# An antibody Fv against a Bacteroidota periplasmic heavy metal sensor

The target was a periplasmic heavy metal sensor from Bacteroidota.

Target sequence: MNLRNMLCSLAFLLCGMCTRAQSLSSLNLDTLVQREADSMMLRLKLTEKQRETVKSLQQAYYASVLALPATLTIDERTTRFTALVAKRDASLRQALTEAQWTVHQAYMDQRKQATQQAISERRNRHKQQLQNQ

Starting Fv, numbered sequentially along each chain: VH: EVQLQESGPSLVKPSQTLSLTCSVTGDSITSGERSWIRKFPGNKLEYMGYIIRSGDTDYHPSLKSRISITRDTSKNQYYLQLNSVTTEDTATYYCARGSYDYWGQGTSVTVSS VL: DIVLTQSPATLSVTPGDSVSLSCRASQSIINLLHWYQQKSHESPRLLIKYAKKLASGIPSRFSGSGSGTDFTLSINSVETEDFGMYFCQQLYSDPYTFGGGTKLEIK

The predicted pose of the binder on its target:
Amino acid sequence: MNLRNMLCSLAFLLCGMCTRAQSLSSLNLDTLVQREADSMMLRLKLTEKQRETVKSLQQAYYASVLALPATLTIDERTTRFTALVAKRDASLRQALTEAQWTVHQAYMDQRKQATQQAISERRNRHKQQLQNQ
Amino acid sequence: EVQLQESGPSLVKPSQTLSLTCSVTGDSITSGERSWIRKFPGNKLEYMGYIIRSGDTDYHPSLKSRISITRDTSKNQYYLQLNSVTTEDTATYYCARGSYDYWGQGTSVTVSS
Amino acid sequence: DIVLTQSPATLSVTPGDSVSLSCRASQSIINLLHWYQQKSHESPRLLIKYAKKLASGIPSRFSGSGSGTDFTLSINSVETEDFGMYFCQQLYSDPYTFGGGTKLEIK
Repeated sequence: MNLRNMLCSLAFLLCGMCTRAQSLSSLNLDTLVQREADSMMLRLKLTEKQRETVKSLQQAYYASVLALPATLTIDERTTRFTALVAKRDASLRQALTEAQWTVHQAYMDQRKQATQQAISERRNRHKQQLQNQ
Repeated sequence: EVQLQESGPSLVKPSQTLSLTCSVTGDSITSGERSWIRKFPGNKLEYMGYIIRSGDTDYHPSLKSRISITRDTSKNQYYLQLNSVTTEDTATYYCARGSYDYWGQGTSVTVSS
Repeated sequence: DIVLTQSPATLSVTPGDSVSLSCRASQSIINLLHWYQQKSHESPRLLIKYAKKLASGIPSRFSGSGSGTDFTLSINSVETEDFGMYFCQQLYSDPYTFGGGTKLEIK
């Protein structure tokens, strides 16, 4: 079981980052980036050159996230995180074919919808539990 | 309106280099990927390769050792170079953009001694 | 390379007939398939994007269906302007290969 990916997904759902997900170190970064690049290569059928570009983009993205000041408020951190995501996505588009970008956007939309559905189902179960009392 | 137009020689001798130009108006060649496709006698289409927004290229494996796709953004043109041609390279050559909604009209190239 | 097999190689019909053209991929390409028409002395014309999406300016008598390995281009009530070659192209994996084509001709 990949506990880090599960914790990172949960942190993204709740606040964008959680304290345990933010324990990413430079020693763990190469493994995470390699795994993400390999997953994207399979999904988008990246060339080896494109795989190396994606790896570099993800390395730069995580370095920027880790460099965010600890003193930021939640709103300030969310704003800056959103900007970093947008910058990575723009750079990624530059390195993909139109077909690869289309598949990537569909995948990201599907993940976004699955996340929203999971949140809604959790809220409905809680409400139903309260109503049965 | 977006327009693409191929230009270059119609006759090339075996072992020489085929050089073609795609001239683009109404669109920037850096707004997306640009490709070269050819149609052989007998109506077989072959995807040859592309250049993407970043300038990186990729090519059909069977052509990789002798093909080059380049661009000149100041002229809004991109180019095909095919080295060491044989009679099997006789085809109509097309340029197209990455959405494939616009193609050039095609240029017929015969490789013959 | 992903091989696309188009069938039939030739289809002879009378204007007004409805027809279906097949494209089969050697492996799953999800929905990453385009359809083209090419008439004599013309460049290819994009008809259908991503298996099912009608391209801009294309008459609604054209439609696409399928996913995975089996894809169909349908023409409802063929018109005289529809005769020519039809090609499929996969956009799943480099190189973005084409099928061998189906010739639609007047009976």

All structures, and all judgments of whether a substitution strengthened, weakened or preserved binding, were computed rather than measured.

## The heavy chain around target T97 and E98

Predicted affinity after heavy-chain G98→A, in CDR-H3, stood below that of the starting design. The glycine had only grazed target E98, and the alanine variant could not be placed on the target with confidence. The position may need glycine's small size or backbone freedom, although no contacts were available to confirm this.

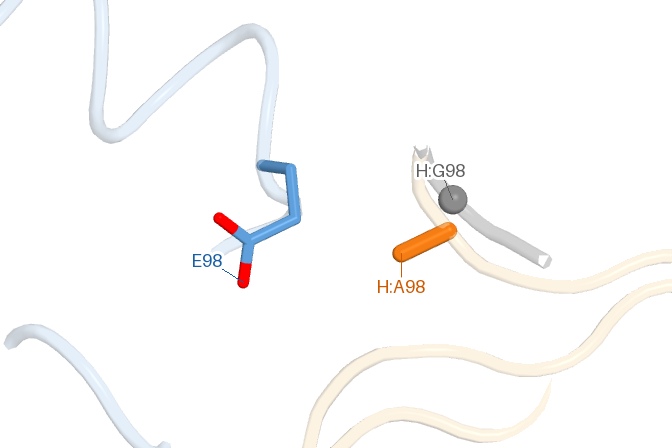
Heavy-chain G98→A beside target E98, with the old side chain in gray, the new one in orange and the target in blue. These views use one predicted model apiece and draw its polar contacts as dashes; the text goes by what most predictions agree on, which may be fewer bonds.

Binding was evaluated for heavy-chain Y50→T, in CDR-H2, which was predicted to hurt it severely. The tyrosine had packed against T97, in a target loop, whereas the threonine variant yielded no reliable bound structure. A short, branched side chain probably could not replace the reach and broad surface of the ring.

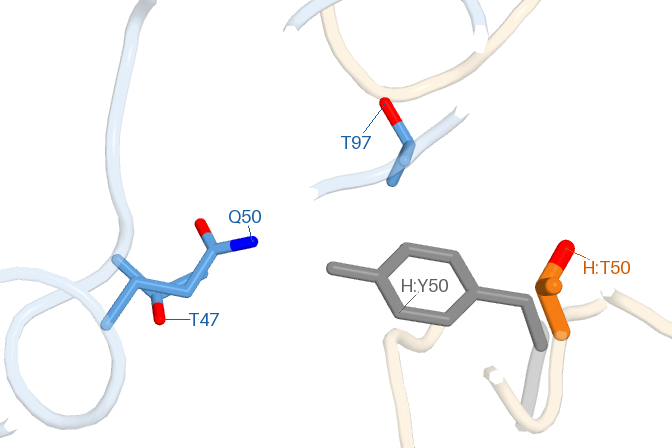
Heavy-chain Y50→T with target T47, Q50 and T97.

In simulations of the complex, the heavy-chain I52→L variant was predicted to bind more favorably than the starting design and was carried forward. In CDR-H2, isoleucine had rested against target A95 and T97; leucine kept both contacts and also reached target Q50. The two residues are equally large and both nonpolar, so moving the branch point away from the backbone presumably improved the fit.

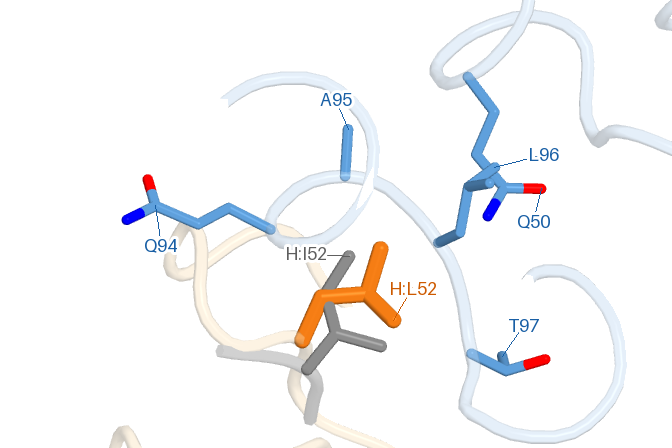
Heavy-chain I52→L with target Q50, Q94, A95, L96 and T97.

With heavy-chain G32→K, in CDR-H1, predicted binding came out stronger than for the best design so far, and the lysine was retained. Glycine had scarcely met target E98, but lysine packed against it and formed a salt bridge. This pairing apparently outweighed the cost of bringing a positive charge near target R93.

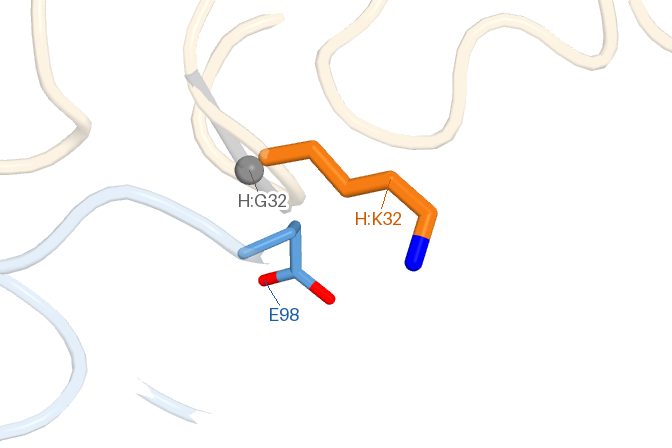
Heavy-chain G32→K beside target E98.

## CDR-L3 and CDR-H2 at target K45 and Q94

As far as predicted binding went, light-chain Y92→W, in CDR-L3, was neutral, and tyrosine remained. Tyrosine had lain against K45 in a target loop, and the larger indole extended that contact to target R43 and L44. Covering more of this patch brought no evident benefit.

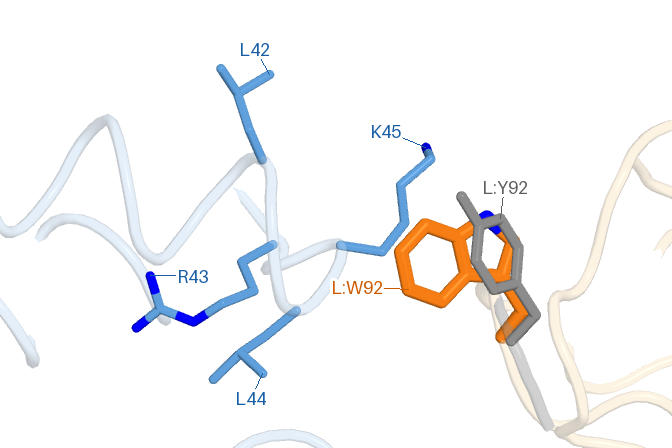
Light-chain Y92→W with target L42, R43, L44 and K45.

Modelled affinity after heavy-chain S54→N, in CDR-H2, exceeded that of the best design so far, and asparagine joined L52 and K32 in the heavy chain. Both the old and new residues packed against target Q94 and shared a backbone-to-backbone hydrogen bond with it. Asparagine additionally touched target A95, suggesting that a somewhat longer polar side chain filled space along this helix without disturbing the bond.

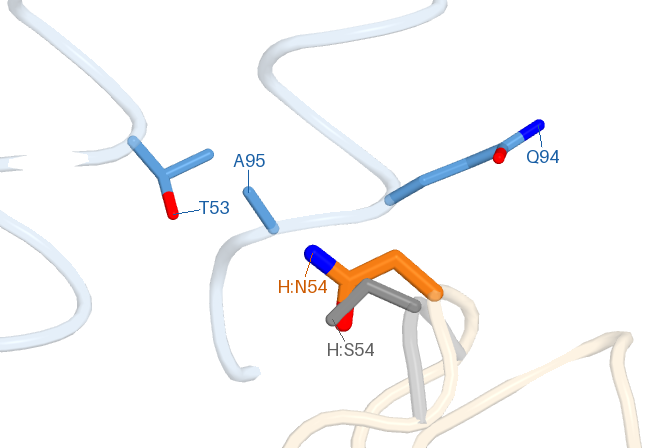
Heavy-chain S54→N with target T53, Q94 and A95.

## CDR-H1 and CDR-H3 opposite target E98

Heavy-chain E33→Y, in CDR-H1, was evaluated next and greatly impaired computed binding, so it was discarded. The glutamate had packed against target T97 and E98 and hydrogen-bonded to the backbone of the latter, despite their like charges. Tyrosine kept the packing and removed the repulsion, but lost the bond. Heavy-chain K32 also stopped packing against target E98, and heavy-chain L52 against target L96, while light-chain Y50 gained contact with target A99. The missing bond and a shift caused by the bulky ring may both have contributed.

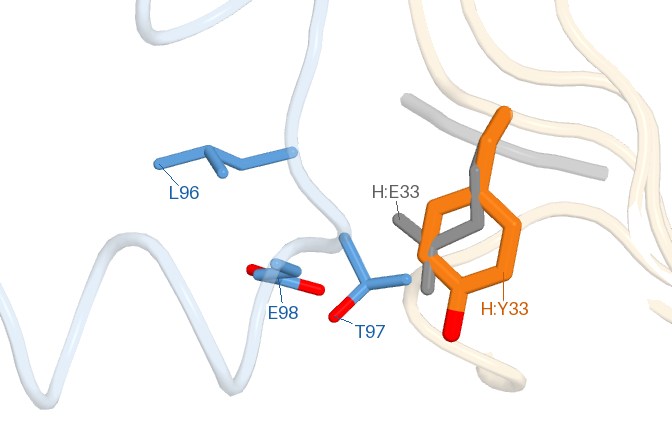
Heavy-chain E33→Y with target L96, T97 and E98.

In complex with the target, the heavy-chain G98→I variant was computed to bind far less favorably than the best design so far and was not kept. Where glycine had brushed target E98, isoleucine made no persistent contact with the target. Heavy-chain K32 lost both its packing and its salt bridge with target E98, and heavy-chain L52 parted from target L96, although light-chain Y50 reached target A99. Together with the alanine result, this suggested that a side chain here disturbs how the neighboring loops sit on the target.

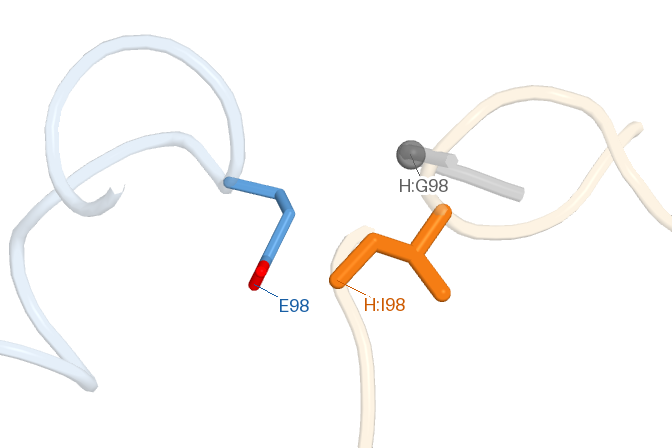
Heavy-chain G98→I beside target E98.

## Target K45 and the A95–T97 segment

With light-chain Y92→W, now tested alongside heavy-chain N54, predicted binding came out about equal to that of the best design so far, and tyrosine again stayed. In this background, tyrosine both packed against target K45 and hydrogen-bonded to it. Tryptophan exchanged the bond for broader packing across target R43, L44 and K45, while heavy-chain L52 lost touch with target Q50 and heavy-chain D58 with target T47. The gains and losses may have offset each other.

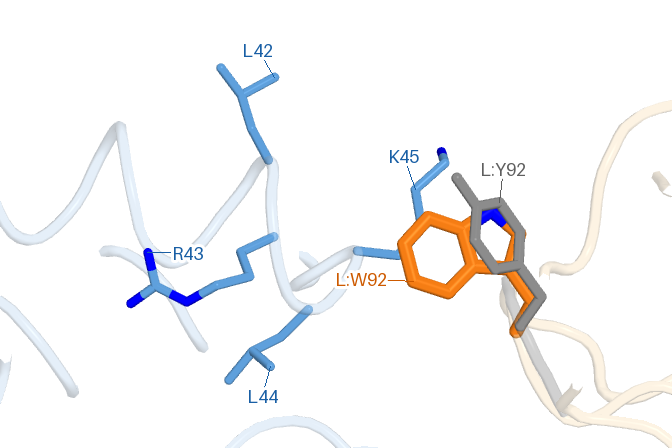
Light-chain Y92→W in the N54 heavy-chain background, with target L42, R43, L44 and K45.

For predicted binding, heavy-chain L52→F was strongly detrimental, and leucine was kept. Leucine by then contacted target Q50, A95, L96 and T97; phenylalanine retained all but Q50. Heavy-chain K32 and E33 both ceased to pack against target E98, while light-chain Y50 picked up target A99. The rigid ring was probably too large for the site and displaced CDR-H1 from its partner.

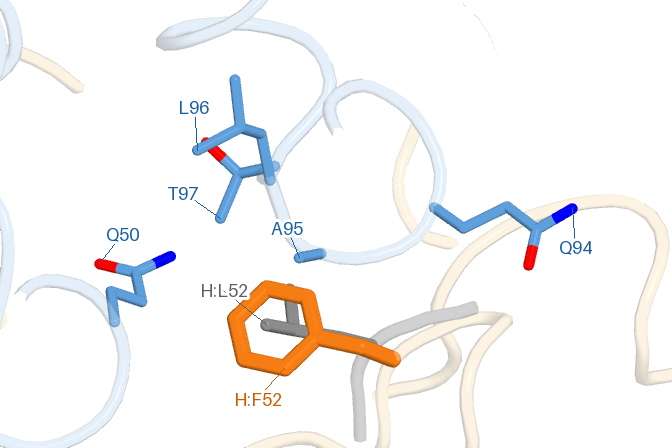
Heavy-chain L52→F with target Q50, Q94, A95, L96 and T97.

Computed affinity after heavy-chain L52→N fell below that of the best design so far, which again remained unchanged. Asparagine replaced leucine's packing with hydrogen bonds to the backbone of target A95 and L96. Heavy-chain R53 gained packing against target R93, but heavy-chain N54 lost its contact with target A95. Burying an amide costs its interactions with water, and the new bonds apparently did not make up for a well-fitted nonpolar side chain.

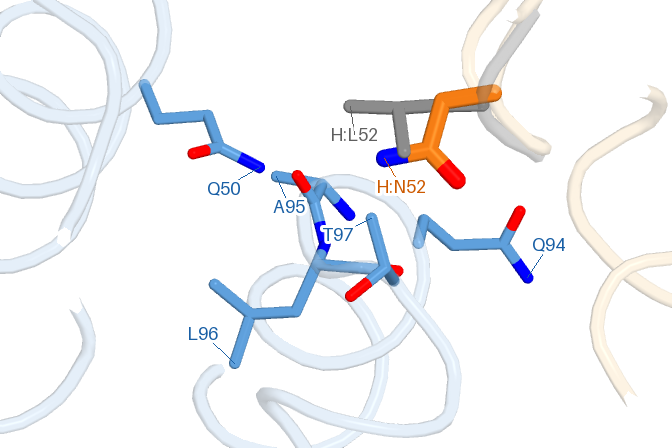
Heavy-chain L52→N with target Q50, Q94, A95, L96 and T97.

## The light chain at target V103, K45 and T97

Binding was evaluated for light-chain L32→V, in CDR-L1, which neither helped nor hurt in the predictions and was not adopted. Leucine had packed against V103 on a target helix, whereas the shorter valine only skimmed target A99 and V103. Light-chain I30 and Y50 gained contacts with target V103 and A99, respectively. These may have compensated both for the shortening and for losses elsewhere: heavy-chain L52 with target Q50, light-chain L91 with target A99, and the hydrogen bond between light-chain Y92 and target K45.

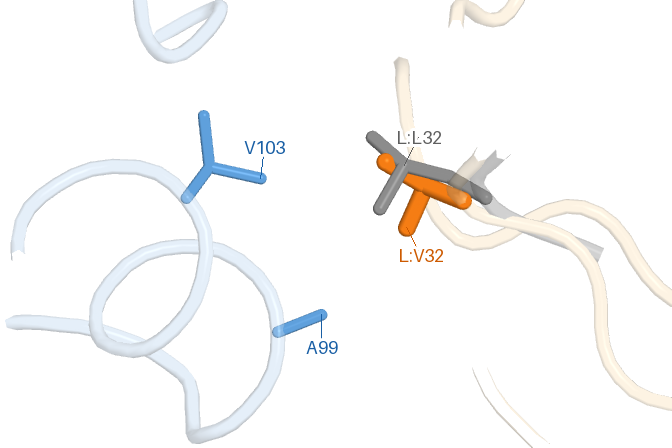
Light-chain L32→V with target A99 and V103.

In simulations, the light-chain Y92→N variant was predicted to bind about as favorably as the best design so far, leaving tyrosine in place. Asparagine gave up the hydrogen bond and packing with target K45 and made only glancing contact with target L44 and K45. Since neither enlarging nor shrinking this side chain mattered, the position probably contributed little.

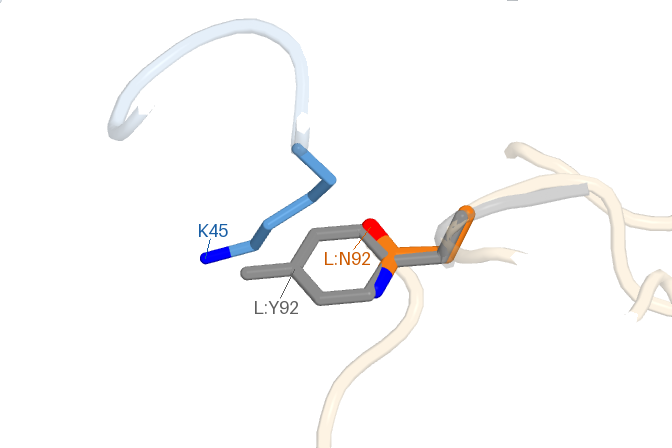
Light-chain Y92→N beside target K45.

With light-chain Y96→D, in CDR-L3, predicted binding came out weaker than for the best design so far, and the substitution was dropped. Tyrosine had both packed against target T97 and hydrogen-bonded to it, while aspartate held no lasting target contact. The hydrogen bond from light-chain Y92 and the packing of light-chain S93 at target K45 also disappeared, as did the contact of heavy-chain L52 with target L96. The short, charged side chain probably could not reach target T97, loosening the surrounding interface.

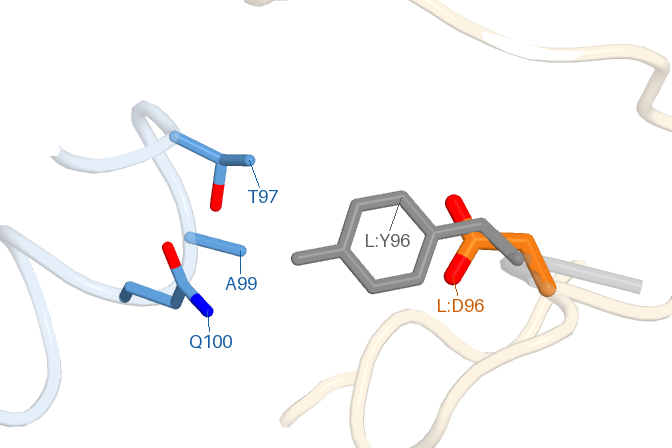
Light-chain Y96→D with target T97, A99 and Q100.

## The interface as a whole

The best design overall carried heavy-chain G32→K, I52→L and S54→N with an unchanged light chain. It was predicted to bind far better than the starting design, and its interface was modelled with confidence.

Final design: VH: EVQLQESGPSLVKPSQTLSLTCSVTGDSITSKERSWIRKFPGNKLEYMGYILRNGDTDYHPSLKSRISITRDTSKNQYYLQLNSVTTEDTATYYCARGSYDYWGQGTSVTVSS VL: DIVLTQSPATLSVTPGDSVSLSCRASQSIINLLHWYQQKSHESPRLLIKYAKKLASGIPSRFSGSGSGTDFTLSINSVETEDFGMYFCQQLYSDPYTFGGGTKLEIK

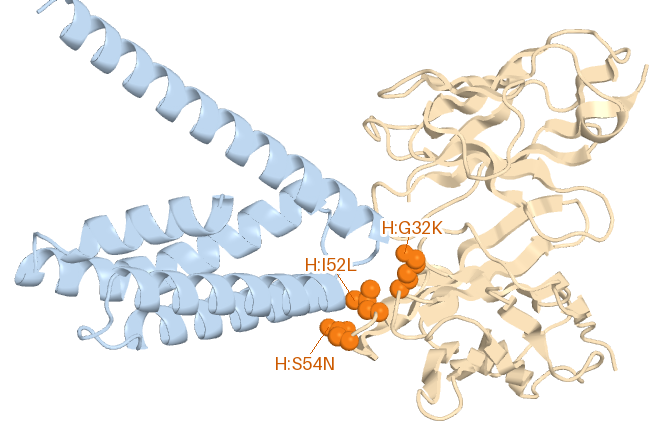
The final complex, with the target in pale blue, the binder in pale orange and the side chains that differ from the start as orange spheres.

The predictions favored a binder centered on target Q94–E98. Around target T97, they preferred tyrosines at heavy-chain 50 and light-chain 96, together with a medium-sized aliphatic residue at heavy-chain 52, where leucine fared best. At target E98, they favored a salt bridge from heavy-chain K32 and a backbone hydrogen bond from heavy-chain E33, with glycine at heavy-chain 98. Asparagine at heavy-chain 54 suited target Q94 and A95.

Light-chain positions 32 and 92, facing target V103 and K45, tolerated the replacements tried but gained nothing from them. The changes to avoid, according to the predictions, were exchanging either tyrosine at target T97 for a short polar or charged residue, placing an aromatic ring at heavy-chain 33 or 52, making heavy-chain 52 polar, and adding a side chain at heavy-chain 98.